Q: What is the target, and where does the binder sit?

A: It is Sigma-24 from Armatimonadota, possibly a single domain of it. The site is mostly helical, with a hydrophobic stretch bordered by charged residues. All structures and outcomes here are model predictions, untested by experiment.

Q: These are the starting sequences.

Target: MLLQTDERELIRRCQLGDREAFGVLFDRYERPVYRYAYHILGDPDEADDIKQDTFVKAYRTLPGFRGECSLLTWLLKIAGNLCRDKIKSRARRSEVGLVPEIEATLFDSGSYGADPAIEVERREMTTTVHRVLSGLPQPQRELIVLRDLQGLSYQEIAQVLNCSVASVKLRLFRARRGFKDRFVSLTNTR

Binder: DKIIEKLYKLLEKAKKFYEKFKEERKKNGKSDDYRRFVLKMDEILIAIQPLSAIKAEEKEFEE

A model of the two together, with the target as the first chain:
């Protein structure tokens, strides 16, 4: 409730042109937006671009926001559209359609002083997950990220993707099966 | 399922390391290294959630 009340006030100040309030909005939500874009695009630089573009567009369109969904859901809708446009743009420039190199997601040597055994196991898992996500059709990747990482409800996902709740449920069921099949195939965990 | 149990164990270890590191990173760590670590933790969670959801659905059908 406090977050909802605070969010409503933050939105109101932003809609009145309060730039300091927009800075608070950015600080609060830039990380979830970046995480979404990163896991969709697989490239930290592209994810930063999507984040910046999302908030530029949010700044310009927030006066028209009527509170029909949470601010996060609304921001992810903007980011999702930009990610989809980015992927289409890649396809037009390159008919190969190769998944971007995931170098930035590689865990470089465990420089954080973590337990070496944990680092090896973690690196294997994160490399596998990134390969699985990159191998999924982009719509399925979005569903898994929105539901299983961001924790959005089926209704919120339906708003982000402009589809019915029933469609979300069915498509997510299929996306999770696709994820499992690829994950098991790549890990030899059978 | 052994793989799901492995993922939860790894996630717990990563979460504990992250929380301990959170205060210290503000002093010593680079922003990019911290961001990369957080994203790796996200990837473990992404693996756990869909597999757990499928397992829950399979158990429901068995009843």
């Amino acid at each position: 409730m406090l977050l909802q009340t605070d969010e409503r006030e933050l939105i109101r100040r932003c809609q009145l042109g309060d730039r300091e309030a927009f800075g608070v909005l950015f600080d609060r939500y830039e990380r979830p937006v970046y995480r979404y874009a990163y896991h969709i695009l697989g490239d930290p630089d592209e994810a930063d671009d999507i984040k910046q573009d999302t908030f530029v567009k949010a700044y310009r369109t927030l006066p028209g926001f009527r509170g029909e969904c949470s601010l996060l859901t609304w921001l992810l809708k903007i980011a999702g559209n930009l990610c989809r446009d980015k992927i289409k743009s890649r396809a037009r420039r390159s008919e190969v359609g190769l998944v971007p190199e995931i170098e930035a997601t590689l865990f470089d040597s465990g420089s954080y002083g973590a337990d070496p055994a944990i680092e090896v196991e973690r690196r294997e898992m994160t490399t596998t997950v990134h390969r699985v996500l990159s191998g999924l059709p982009q719509p399925q990747r979005e569903l898994i990220v929105l539901r299983d990482l961001q924790g959005l409800s089926y209704q919120e996902i339906a708003q982000v993707l402009n589809c019915s709740v029933a469609s979300v449920k069915l498509r997510l069921f299929r996306a999770r099966r696709g994820f499992k099949d690829r994950f098991v195939s790549l890990t030899n965990t059978r | 399922d052994k793989i799901i149990e492995k993922l939860y164990k790894l996630l717990e270890k990563a979460k504990k390391f992250y929380e301990k590191f959170k205060e210290e990173r503000k002093k010593n760590g680079k922003s990019d290294d911290y961001r990369r670590f957080v994203l790796k933790m996200d990837e473990i969670l992404i693996a756990i959630q869909p597999l757990s959801a499928i397992k829950a659905e399979e158990k429901e059908f068995e009843e």

Is the binder's P50V mutant predicted to bind more tightly or more loosely than the start?

A: Far more tightly, so it becomes the current lead. In the binder's second helix, P50 rests against the target's D148, R176 and F179. Valine keeps those contacts and adds I144. It plausibly fills this hydrophobic spot better while restoring a backbone hydrogen bond that proline cannot make.

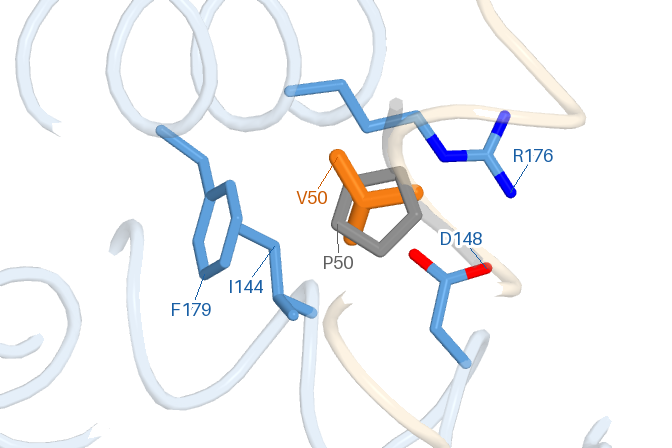
P50V beside target I144, D148, R176 and F179, with the old side chain gray, the new one orange and target residues blue. These views use one predicted model apiece and draw its polar contacts as dashes; the text follows the consensus of the predictions, so the two can differ.

Q: How does I3V change predicted affinity?

A: It probably leaves it unchanged. In the first helix, the smaller valine retains isoleucine's contact with target F183 and also meets T189. The lead keeps I3.

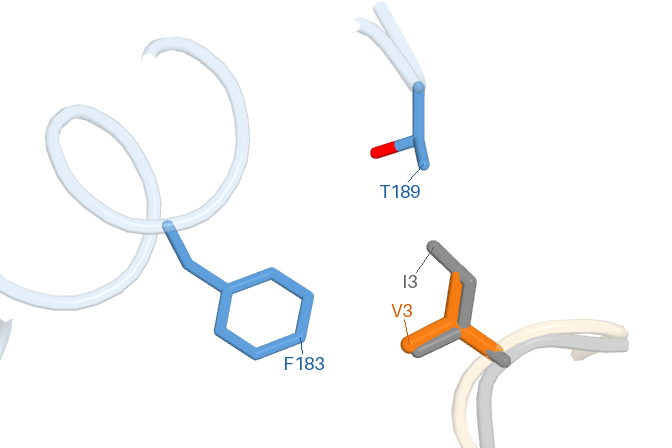
I3V with target F183 and T189.

Q: Which ranks higher, V50F or the current lead?

A: The lead is predicted to bind far more strongly. The mutant cannot be reliably placed on the target. The ring may be too large for valine's space among target I144, D148, R176 and F179.

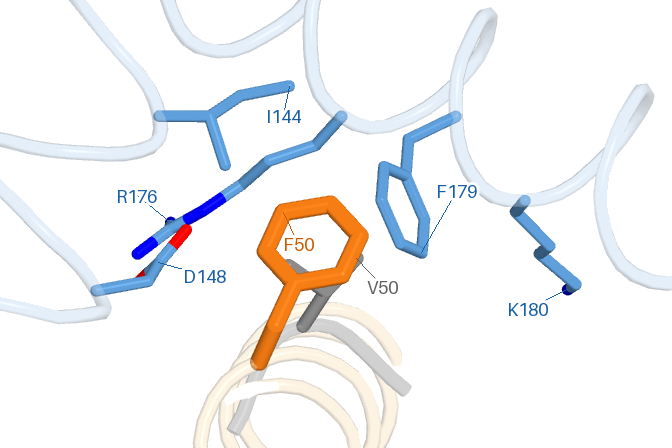
V50F with target I144, D148, R176, F179 and K180.

Q: Do L45I and V50F together tighten or loosen predicted binding?

A: They loosen it greatly, and the binding position is again uncertain. In the lead, L45 only grazes target D148 and L149. V50F fares similarly alone, so this says little about L45I except that it offers no rescue.

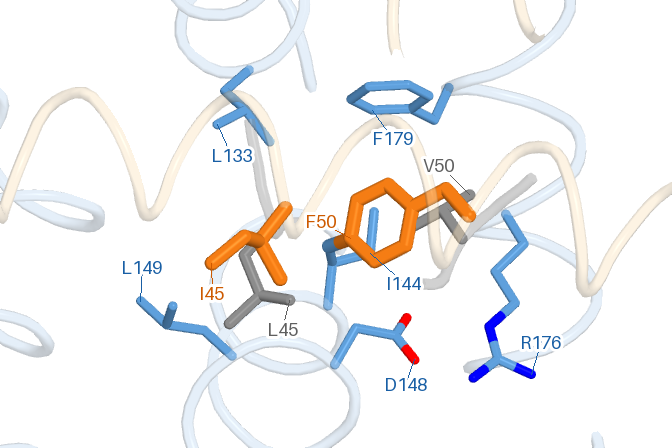
V50F and L45I with target L133, I144, D148, L149, R176 and F179.

Q: What do K13P and E58V together do to affinity?

A: They are predicted to lower it. Binder K13 brushes target I118, while proline brushes both I118 and A114 but may distort the first helix. Near the end of the second helix, valine forfeits E58's salt bridge to target K180. Either edit could be responsible.

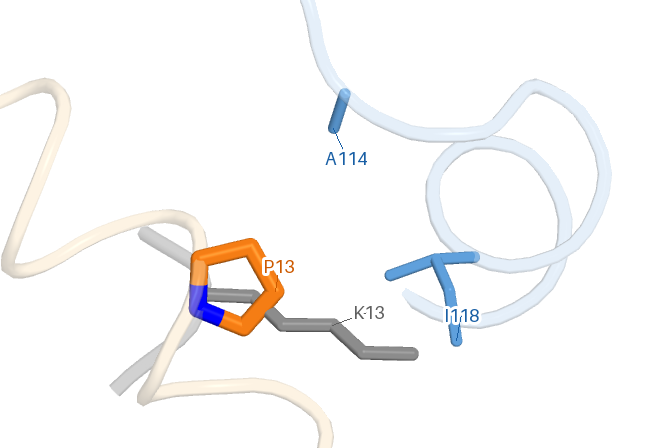
K13P with target A114 and I118.

Q: How does D42E rank against the current lead?

A: They look equivalent in the model, so D42 stays. Both acids, in the middle of the second helix, form a salt bridge with target R35, hydrogen-bond to H39 and touch L149. The extra length seems to be tolerated.

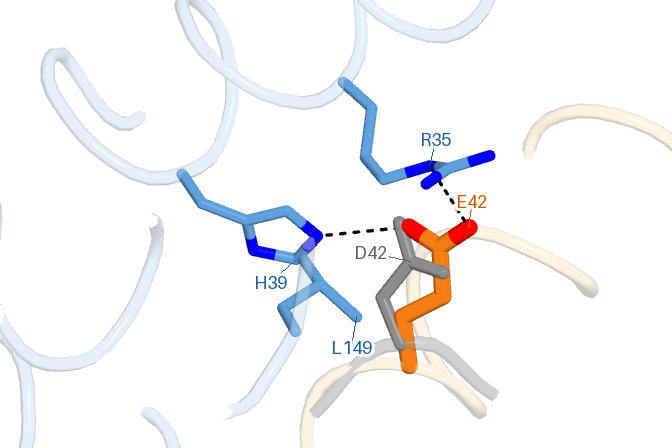
D42E with target R35, H39 and L149.

Q: Does R36Q bind more tightly or more loosely?

A: Neither; it is expected to bind about as well. Early in the second helix, R36 leans on target S109, whereas glutamine just skims L106. The charge appears dispensable, but the edit is not kept.

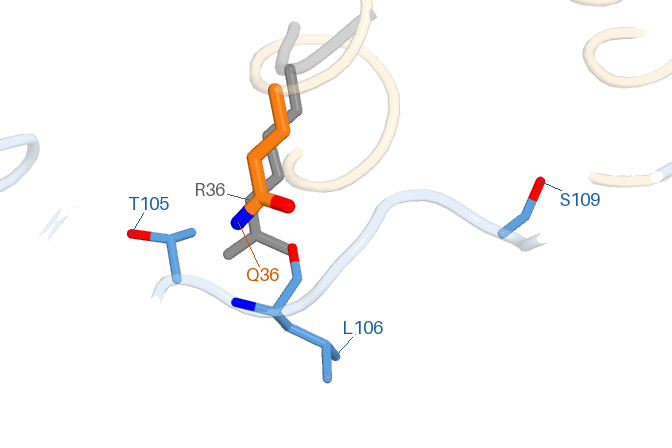
R36Q with target T105, L106 and S109.

Q: How does V50W affect affinity?

A: It lowers predicted affinity sharply, leaving no dependable placement. Like phenylalanine, tryptophan probably overcrowds the space that valine occupies beside target I144 and F179.

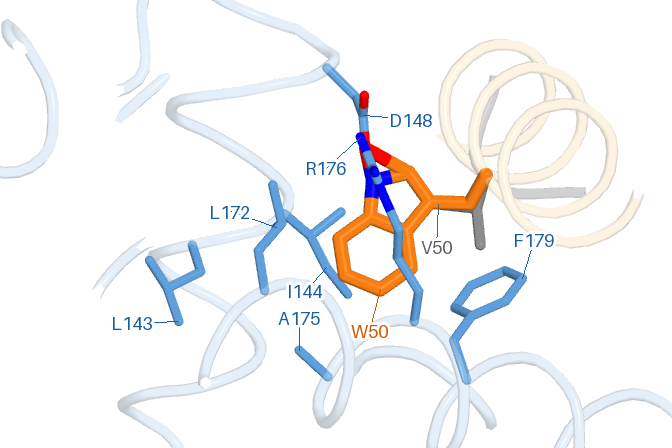
V50W with target residues including I144, D148, R176 and F179.

Q: Which binds more strongly, R36S or the current lead?

A: Neither, by prediction, so R36 remains. Serine gives up the contact with target S109 and finds no lasting replacement, again suggesting that this position contributes little.

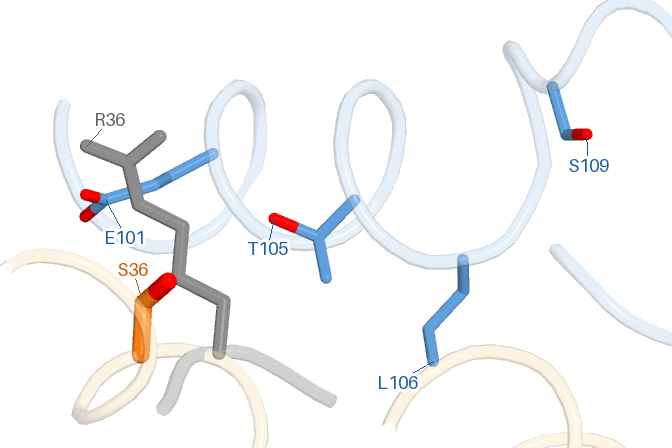
R36S with target E101, T105, L106 and S109.

Q: Is binding tighter or looser with K13R and V50D together?

A: Much looser in the model, with no trustworthy arrangement of the complex. K13R preserves the charge at a marginal contact with target I118. V50D would put an acid beside target D148 and the hydrophobic I144 and F179. That makes it the likelier cause, though this mutant cannot separate the edits.

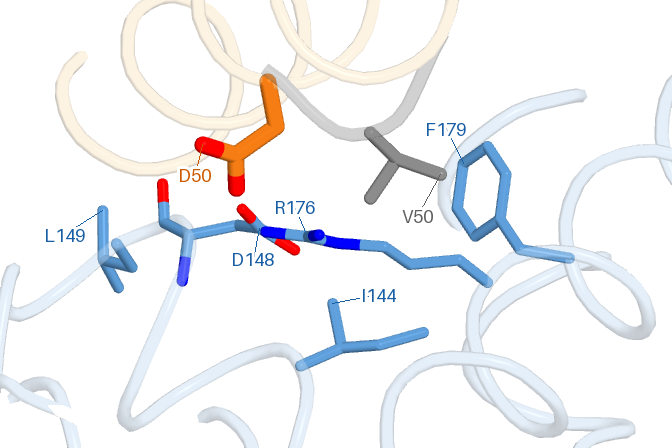
V50D, laid onto the earlier design's pose, with target I144, D148, L149, R176 and F179.

Q: How does E58D change affinity?

A: Predicted affinity stays about level. The shorter acid trades a salt bridge with target K180 for one with R177, apparently an even exchange. The lead keeps E58.

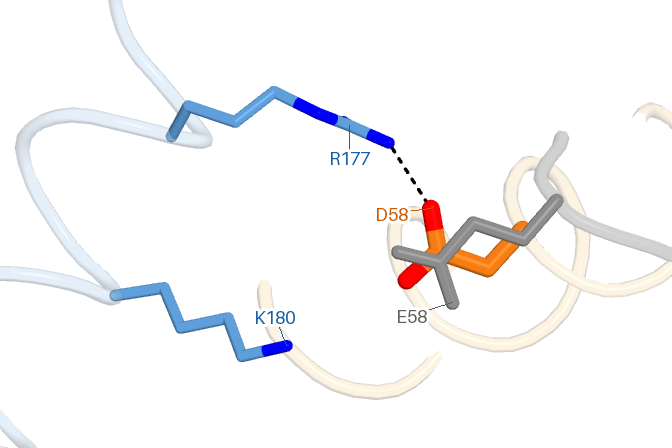
E58D with target R177 and K180.

Q: Where does K6A rank against the current lead?

A: About equal in computed binding, and it is not adopted. This first-helix lysine pairs with target E121, while alanine touches M125 instead. The salt bridge seems inessential.

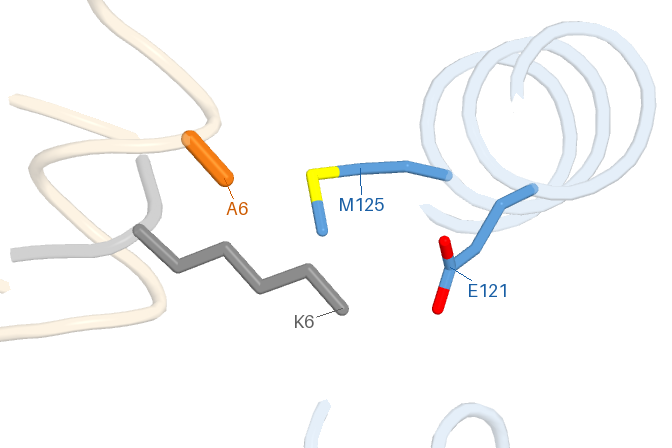
K6A with target E121 and M125.

Q: Do K40R and I54V together make binding tighter or looser?

A: Neither, the predictions suggest. Both lie in the second helix. Like lysine, R40 sits near the positive target R122, but it adds a salt bridge to D108 and contact with T126. V54 still meets target R176 and K180 but loses R177. Gains and losses may cancel, and neither edit is carried forward.

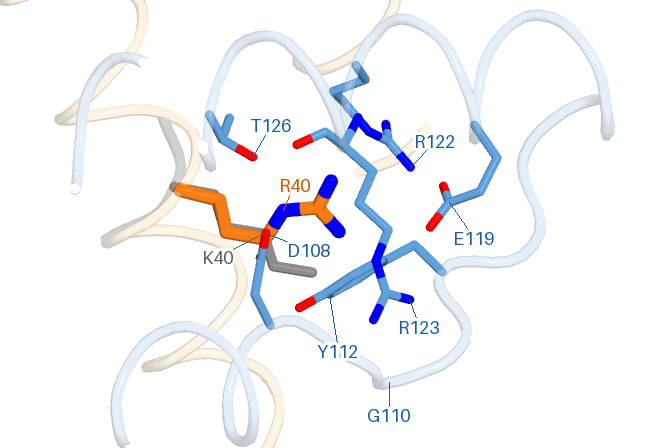
K40R with target residues including D108, R122 and T126.

Q: What does E57L do to affinity?

A: Little, according to the model. Late in the second helix, leucine replaces salt bridges to target R176 and R177 with hydrophobic contact against F173, which may compensate. E57 stays.

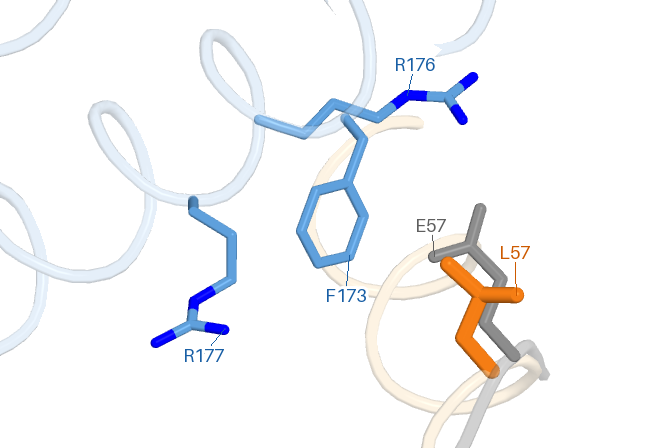
E57L with target F173, R176 and R177.

Q: Which ranks higher, F21Y or the current lead?

A: The mutant is predicted to bind more strongly and becomes the current lead. Neither ring, late in the first helix, touches the target consistently, so direct contacts do not explain the gain. Elsewhere, binder Y34, F37 and L51 pick up target R31, L106 and F179 respectively, while binder I44 loses T126.

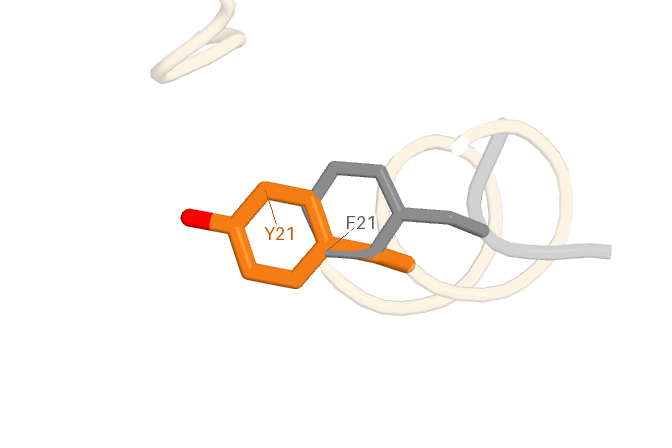
F21Y, with no target residue close enough to be drawn.

Q: Do K13R and K40R together bind more tightly or more loosely?

A: More tightly by prediction, and both join the current lead. Binder K13 sits near the like-charged target R122, whereas R13 lies against I118. At position 40, arginine keeps target T126, loses F107 and hydrogen-bonds to Y38. Binder Y21 also now meets target Y112. Arginine's longer reach may help, but neither edit appears alone, so the credit belongs to the pair.

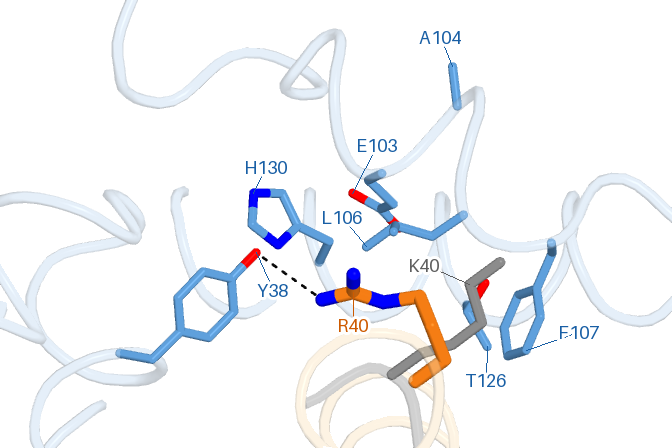
K40R with target residues including Y38, F107, T126 and H130.

Q: How does G29K change affinity?

A: It is predicted to lower it greatly, and G29 stays. Neither residue has a stable target contact from this loop between the binder's helices. Nearby, however, binder D32 and Y34 lose target R31, and binder R36 loses its hydrogen bond to target Y112. Glycine may allow a turn that lysine strains.

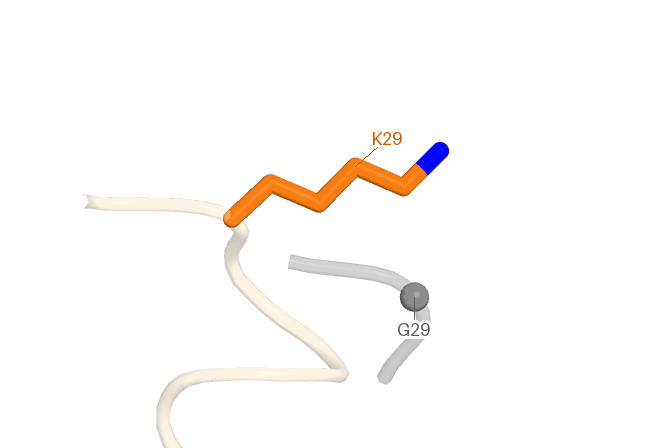
G29K, with the old binder laid onto the new pose and no target residue close enough to be drawn.

Q: Which design is best overall?

A: The one carrying P50V, F21Y, K13R and K40R. It is predicted to bind far better than the start, with a confidently modelled interface.

Final binder: DKIIEKLYKLLERAKKFYEKYKEERKKNGKSDDYRRFVLRMDEILIAIQVLSAIKAEEKEFEE

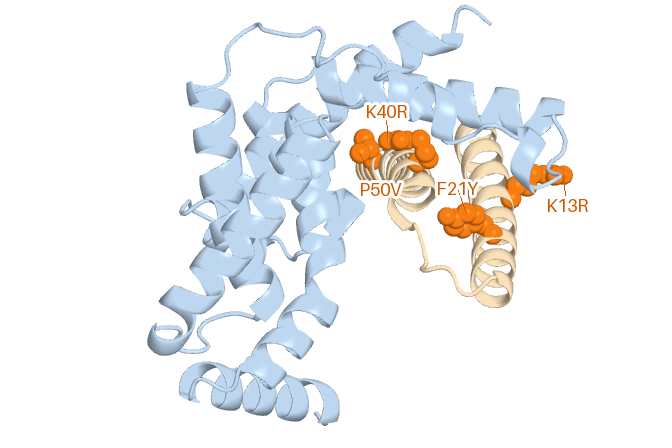
The final complex, with the target pale blue, the binder pale orange and side chains that differ from the start as orange spheres.

Q: What does this target want from a binder?

A: The predictions favor a compact hydrophobic side chain at binder position 50, with valine fitting against target I144 and F179. Binder I46, A47 and L51 extend that patch across target L133, L149, F179 and F183. On the first helix, L7 and L10 cover target M125, while F17 and Y21 meet target Y112.

Among polar contacts, they favor an acid at binder position 42, facing target R35 and H39, and arginines together at 13 and 40. Positions 3, 6, 36, 57 and 58 tolerate the single edits tried, so not every salt bridge matters.

They argue against aromatic rings or proline at binder position 50, and against lysine in place of the loop glycine at 29. Aspartate at 50 and the pairing of P13 with V58 also look worth avoiding, though that evidence comes only from combined edits.